The target is the Holliday junction resolvase from Thermotogales.

Target sequence: MGKYERRKGYRGEYNLVKKLKKMGLDARRVPLSGSAEGFKGDVIVEGMTGEVKVRRHSFKKLYEWLENRDLLFVKMDRKPYLVVMNLETFSKLLKGGEESE

Starting binder: SDDDDSSDSEERREMRKLFRKMLRMLYEKFKKKGGKKAKERFRRSGELLLEAFGGNSPEMQEDFEKLLREFQ

In silico complex, binder last:
């Protein structure tokens, strides 16, 4: 992990938490001491642990594939499916179909 | 992709498992949060989730309706 990617990850965590809170979700960053106590990931959102990755170019295909879709399913052979969604869909699901603001 | 391996039944089972897991997470969330409209919010979220998964799976519909009945 390079310095640039690490700094982007930290700022990405802060920005994500701020946005999630504005959308009405319970969100916080995992403190460094929490990691030592076995908490995983960079953030906790509605009781779920999350990892934050921010890249300039590497995720372009995810956005292309998600265009005009609610969900994107991705899979490697011999691995389970992953599901990818934009934050608006995520918020709607977590808020019981209500708009995010 | 174009290289579909004709493992449709396995992929269907994996999709149903993913749906069930997400549905259970929504169930637990709204149950724990509570409130006067908790069941209705779970119902709406479950309907959104079902539609996002294609909306045409009798098995997923049954999974959803079972949890909806279980919701007090």

All structures here are modeled, and every effect on binding is a prediction drawn from them rather than a measurement.

The first trial is Ala52Lys, and the variant's predicted affinity is about on par with that of the starting design. Ala52, in the binder's second helix, rests against the target's Leu71. Lysine keeps that contact and reaches on to form a salt bridge with the target's Asp70, while the binder's Arg44 and Leu48 pick up contacts with the target's Gly96 and Leu93. The new ion pair may earn little because it costs a flexible side chain its freedom and part of its hydration. The starting design remains the current lead.

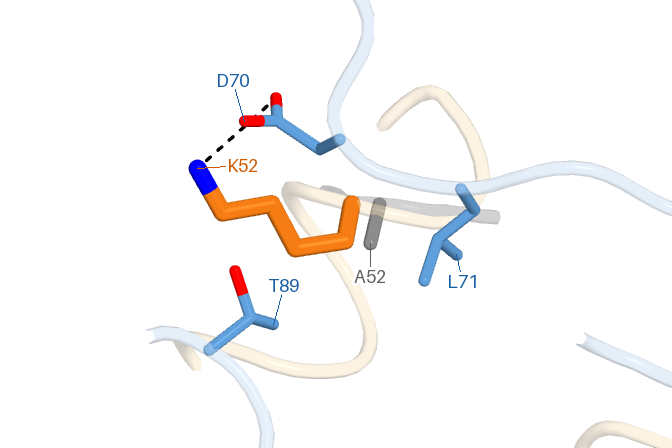
Ala52Lys near the target's Asp70, Leu71 and Thr89, with the old side chain in gray, the new one in orange and target residues in blue. Throughout, dashed lines are the polar contacts of just the one model drawn; the text counts only contacts that most of the models share.

Lys29His + Ser45Ala + Glu47Arg seems, in the models, to enhance affinity. In the binder's first helix, Lys29 lies against the target's Glu46 and Leu94 and forms a salt bridge with the glutamate. Histidine touches both, but trades the bridge for a hydrogen bond to the Leu94 backbone. In the second helix, Ala45 stays against the target's Leu93 but lacks the serine's hydrogen bonds to the backbone of Leu93 and Gly96. Position 47 makes no lasting contact with either side chain, and the binder's Met25 loses touch with the target's Met48. The new backbone bond is a plausible source of the gain, though this trial cannot divide the credit. All three mutations enter the current lead.

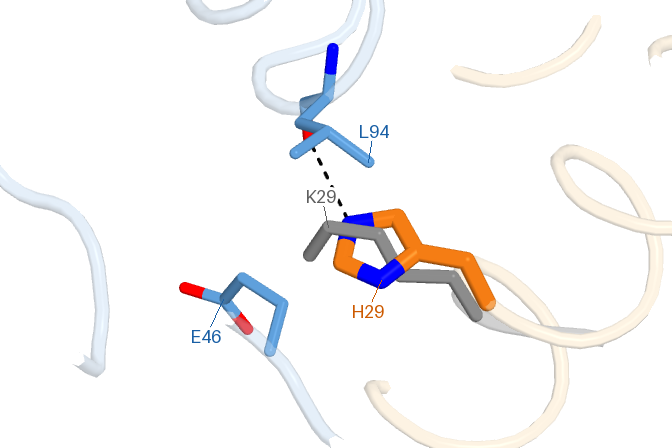
Lys29His beside the target's Glu46 and Leu94.

For Phe53Val, predicted binding strength is higher than for the current lead. Phe53, in the second helix, spans the target's Leu71 and Phe73, whereas the smaller valine touches only Phe73. Contacts also shift along the binder's first helix: Glu10 forms a salt bridge with the target's Lys75, Glu14 meets that same lysine, and Leu18 reaches the target's Tyr81. In exchange, the binder's Glu11 and Leu49 ease away from Tyr81 and Leu93, respectively. Removing the bulky ring may let the binder settle into a better overall fit. Val53 is carried forward.

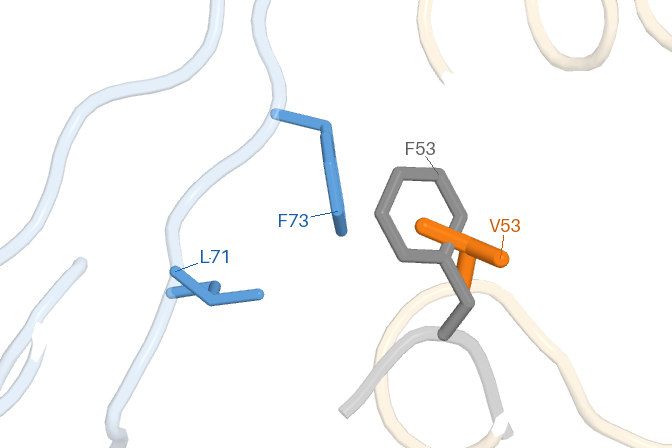
Phe53Val with the target's Leu71 and Phe73.

If His29Phe is tested, it is expected to come out far behind the current lead. The binder's histidine lies between the target's Glu46 and Leu94 and hydrogen-bonds to the leucine's backbone. Phenylalanine offers a ring with no hydrogen-bonding atoms, and the variant cannot be placed reliably on the target. The likely lesson is that a site bordered by a carboxylate and an available backbone group needs polarity as well as shape. His29 stays.

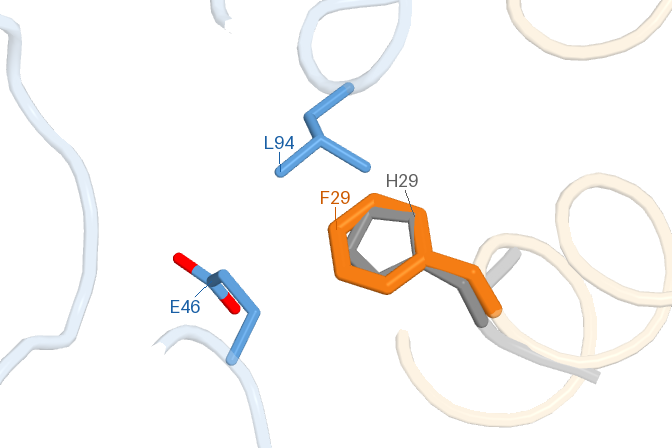
His29Phe next to the target's Glu46 and Leu94.

Against the current lead, Glu14Gln is predicted to give a poorer binder. Glu14, in the first helix, touches the target's Lys75 and Tyr81. Glutamine has nearly the same shape but no charge, and it keeps only the tyrosine contact. The salt bridge from the binder's Glu10 to Lys75 disappears too, which suggests that the neighboring glutamates hold the lysine in place together. The mutation is dropped.

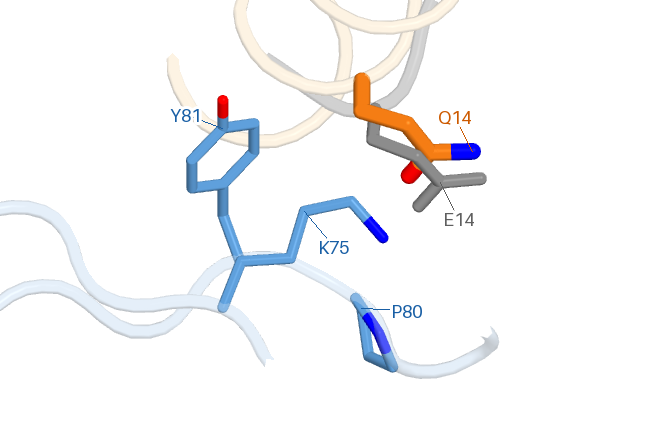
Glu14Gln near the target's Lys75, Pro80 and Tyr81.

In silico, the Leu18Trp variant's affinity declines steeply relative to the current lead. Leu18, in the first helix, nestles among the target's Phe73, Tyr81 and Val83, a hydrophobic patch built from strands and an adjoining loop. With tryptophan there, modeling finds no dependable arrangement of the complex. The indole is probably too large for a space that leucine already fills, so Leu18 is retained.

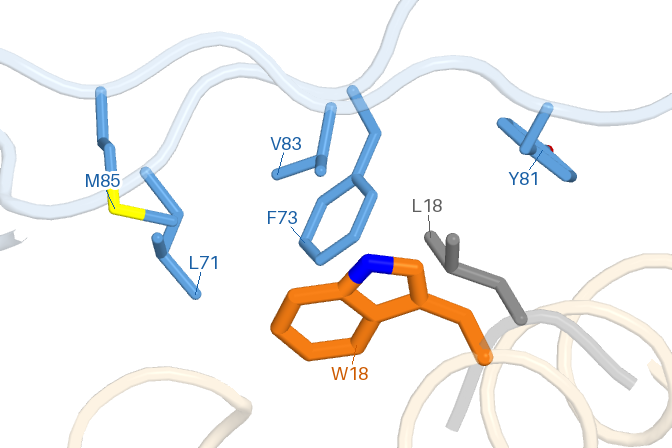
Leu18Trp amid the target's Leu71, Phe73, Tyr81, Val83 and Met85.

Met25His seems to diminish predicted affinity sharply. In the model of the current lead, Met25 of the binder's first helix again lies against Met48 on a target strand, whereas histidine only grazes it. A flexible, nonpolar methionine can mold itself to such a neighbor, and a shorter, polar ring presumably cannot. The drop is large for so modest a change in contacts, which may not tell the whole story. Met25 stays.

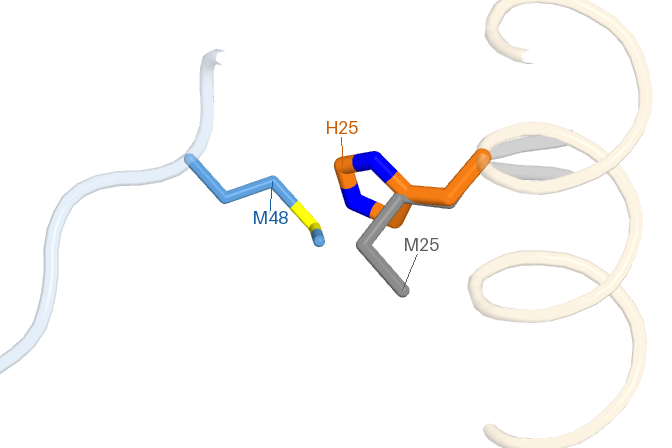
Met25His opposite the target's Met48.

Computed binding strength for Glu14Ile + His29Tyr + Lys37Leu is far lower than for the current lead, and the variant has no trustworthy binding mode. Ile14 removes the charge beside the target's Lys75, and Tyr29 puts a longer ring where histidine bonds to the target's Leu94 backbone. Lys37, in the binder's second helix, has no regular partner on the target to lose. The first two changes echo earlier single-mutation losses, but none of the three can be blamed individually, and none is kept.

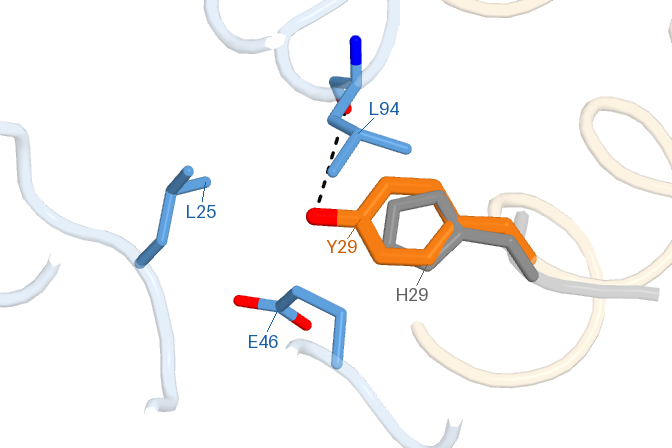
His29Tyr with the target's Leu25, Glu46 and Leu94.

Should Ala52Leu be tested, it is predicted to finish behind the current lead. Like the earlier lysine, leucine extends the binder's reach from the target's Leu71 to Asp70, though it has no charge to offer the aspartate. The binder's Leu48 gains a contact with the target's Leu93, but Glu10 and Glu14 let go of the target's Lys75, and Leu18 leaves its Tyr81. These are the very contacts that arrived with Val53, so bulk at this end of the second helix may undo that adjustment. Ala52 is retained.

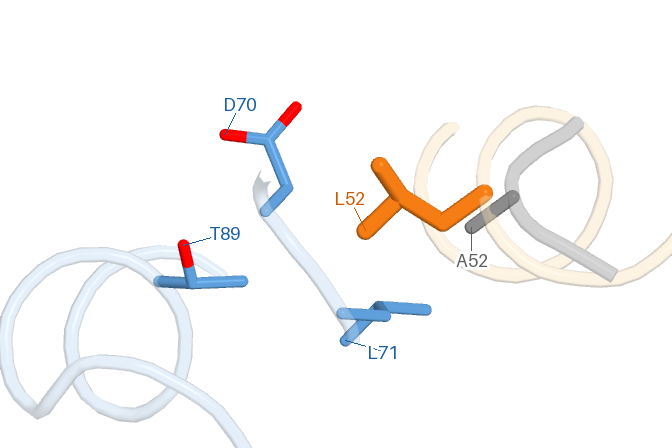
Ala52Leu near the target's Asp70, Leu71 and Thr89.

Against the current lead, Glu10Ile + Glu14Asp + Phe30Trp is predicted to make a much poorer binder, whose position on the target is uncertain. Ile10 cannot form the salt bridge to the target's Lys75, and Asp14 keeps its charge but has less reach toward Lys75 and Tyr81. Trp30 enlarges a first-helix ring that lies across the target's Leu94, Lys95 and Gly96, where a helix gives way to a loop. Any of these could contribute, and the set is discarded.

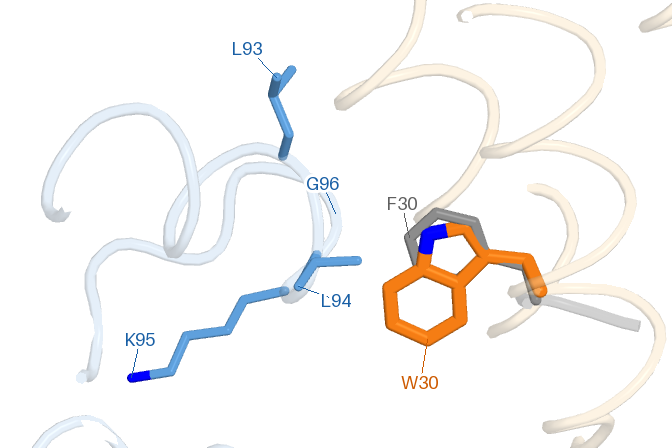
Phe30Trp against the target's Leu93, Leu94, Lys95 and Gly96.

The modeled affinity of Arg41Glu + Ala45Tyr + Leu49Tyr falls far below that of the current lead, and no convincing complex emerges. All three positions lie on the binder's second helix: Arg41 touches the target's Gly96, Ala45 sits against its Leu93, and Leu49 brushes that same leucine. Two tyrosines may crowd this close approach, while Glu41 could be repelled by the target's nearby Glu98. These effects cannot be separated, and the current lead stands.

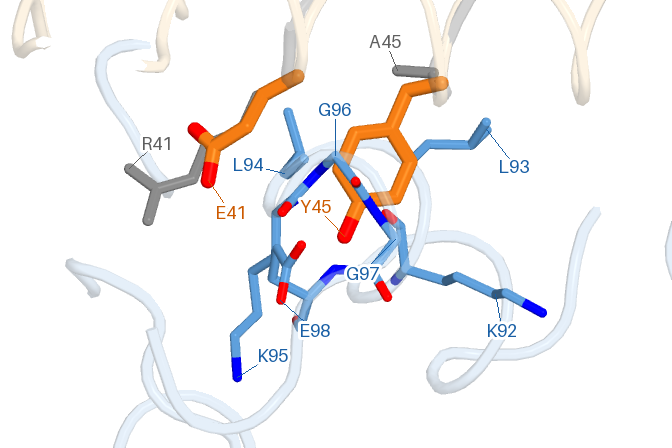
Ala45Tyr and Arg41Glu, overlaid on the earlier design's pose, alongside target residues Lys92 through Glu98.

Glu11Asp + Glu14Arg + Lys37Met seems to lower affinity in the prediction. The binder's Glu11 only skims the target's Tyr81, and the aspartate replacing it forms a salt bridge with the target's Lys75, while the bridge from the binder's Glu10 is lost. Arg14 touches the target's Arg78 and Tyr81 but brings a positive charge close to Lys75. Position 37 remains clear of the target. Repulsion at position 14 would agree with the Glu14Gln result, although it is not isolated here. None of the mutations is adopted.

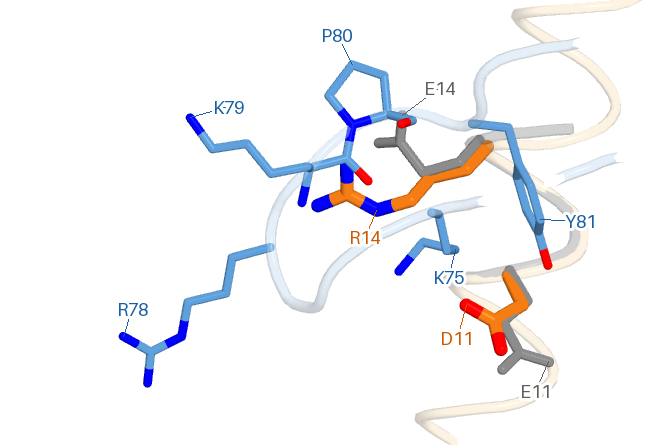
Glu14Arg and Glu11Asp near the target's Lys75, Arg78, Lys79, Pro80 and Tyr81.

Binding for Glu11Ala + Phe30Gln + Ala45Val is predicted to be much weaker than for the current lead, and the models leave the binder's placement unresolved. Ala11 gives up only a marginal contact with the target's Tyr81. Gln30 removes the aromatic face covering the target's Leu94 through Gly96, and Val45 adds a branched side chain next to its Leu93. These two look the likelier causes, but that remains an inference. The current lead is unchanged.

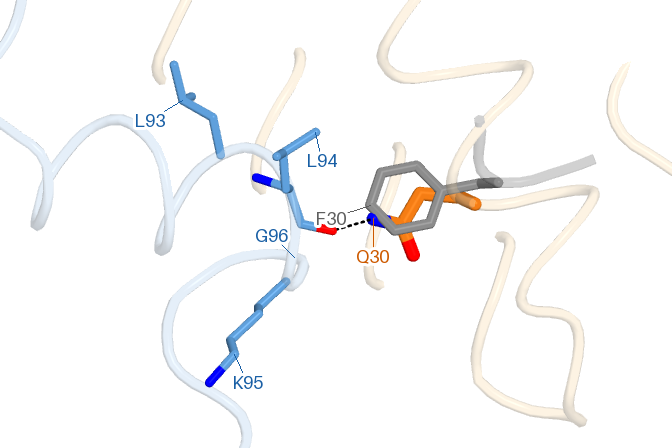
Phe30Gln beside the target's Leu93, Leu94, Lys95 and Gly96.

If Ala45Ser is tested, it is expected to come out ahead of the current lead. This return to the binder's original residue preserves the contact with the target's Leu93 and restores hydrogen bonds to the backbone of Leu93 and Gly96. Backbone groups at the end of a helix often lack partners, and a small hydroxyl can satisfy them without crowding. The result also suggests that the earlier triple mutant gained despite Ala45, through His29, Arg47 or both. Ser45 joins the current lead.

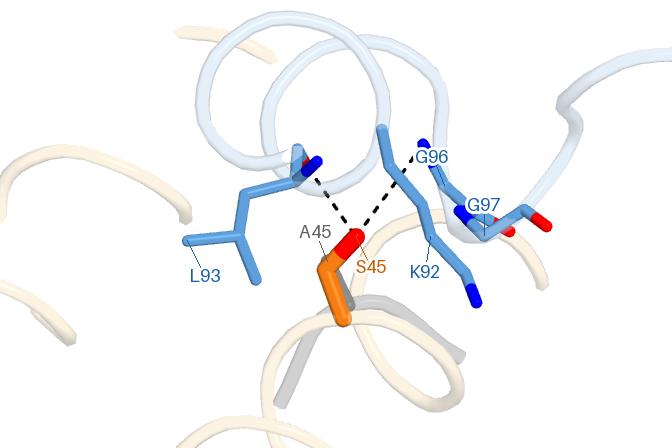
Ala45Ser with the target's Lys92, Leu93, Gly96 and Gly97.

Compared with the current lead, Phe30His is predicted to leave the binder far weaker. Histidine still touches the target's Leu94 and Lys95 and adds a hydrogen bond to the Leu93 backbone, but it loses phenylalanine's contact with Gly96. Other interactions of the current lead vanish as well: the salt bridges from the binder's Arg41 and Arg44 to the target's Glu98, and a hydrogen bond from the binder's Glu10 to the target's Arg78 backbone. The phenyl ring may help seat the loop that follows the target's helix, a role that a new hydrogen bond apparently cannot replace. Phe30 stays.

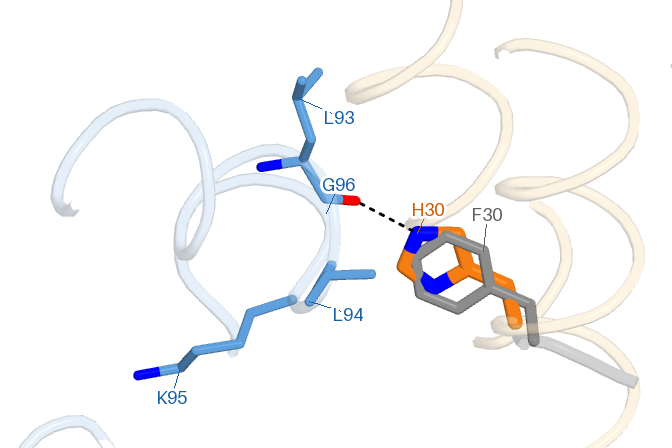
Phe30His against the target's Leu93, Leu94, Lys95 and Gly96.

In silico, the affinity of Glu14Trp + Ser45Ile + Leu48Asp drops far below that of the current lead, with no reliable docking geometry. Trp14 replaces an acid fitted against the target's Lys75, Pro80 and Tyr81. Ile45 swaps the backbone-binding hydroxyl for bulk, and Asp48 replaces a second-helix leucine that leans on the target's Lys92. The first two changes remove features favored in single-mutation trials, while the effect of Asp48 is unknown. The set is not kept.

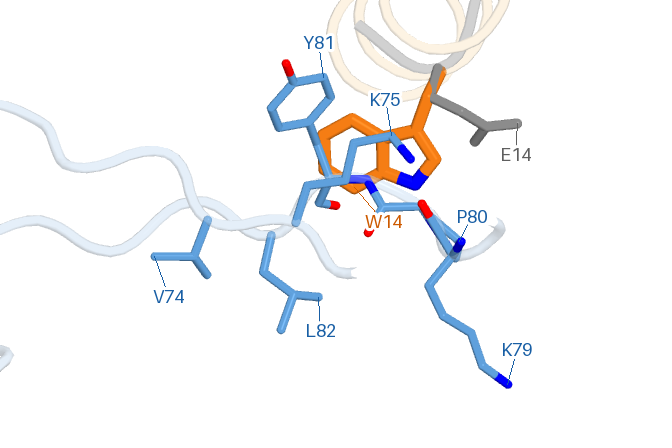
Glu14Trp, overlaid on the earlier design's pose, near the target's Lys75, Pro80 and Tyr81.

The best design overall carries Lys29His + Glu47Arg + Phe53Val. It is predicted to bind far better than the starting design, and its interface is modeled with confidence.

Final binder: SDDDDSSDSEERREMRKLFRKMLRMLYEHFKKKGGKKAKERFRRSGRLLLEAVGGNSPEMQEDFEKLLREFQ

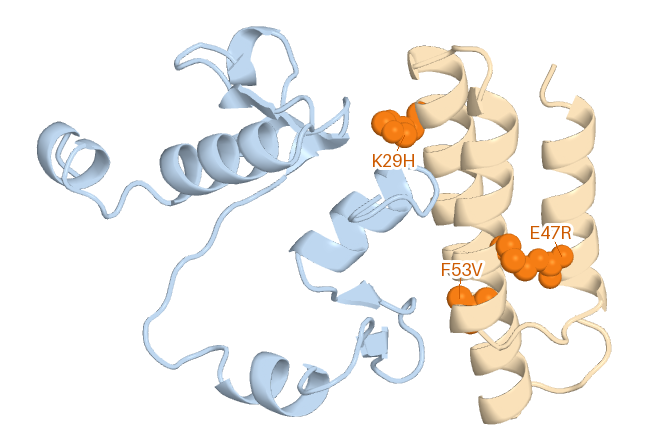
The whole final complex, with the target in pale blue, the binder in pale orange and the side chains that differ from the start as orange spheres.

The predictions favor a binder that covers the target's hydrophobic surface with closely fitted side chains. The binder's Met15, Leu18 and Met22 meet the target's Phe73, Tyr81 and Val83 patch, with Met25 against the target's Met48. Leucine is preferred to tryptophan at position 18, and methionine to histidine at 25. Nearby, small residues suit the second helix, with valine at 53 and alanine at 52, where a longer side chain brings no benefit.

Around the target's Leu93 to Gly96, the models favor the nonpolar ring of the binder's Phe30, together with His29 and Ser45 as compact hydrogen-bonding partners for the backbone. Complementary charges border the interface: the binder's Glu10 and Glu14 face the target's Lys75, its Lys33 pairs with Glu46, and its Arg41 and Arg44 pair with Glu98. The predictions argue against losing the negative charge at 14, removing the hydrogen bonding at 29 or 45, making 30 polar, and adding bulk where the fit is already close. A new local contact is a poor bargain in these models when it costs established contacts elsewhere.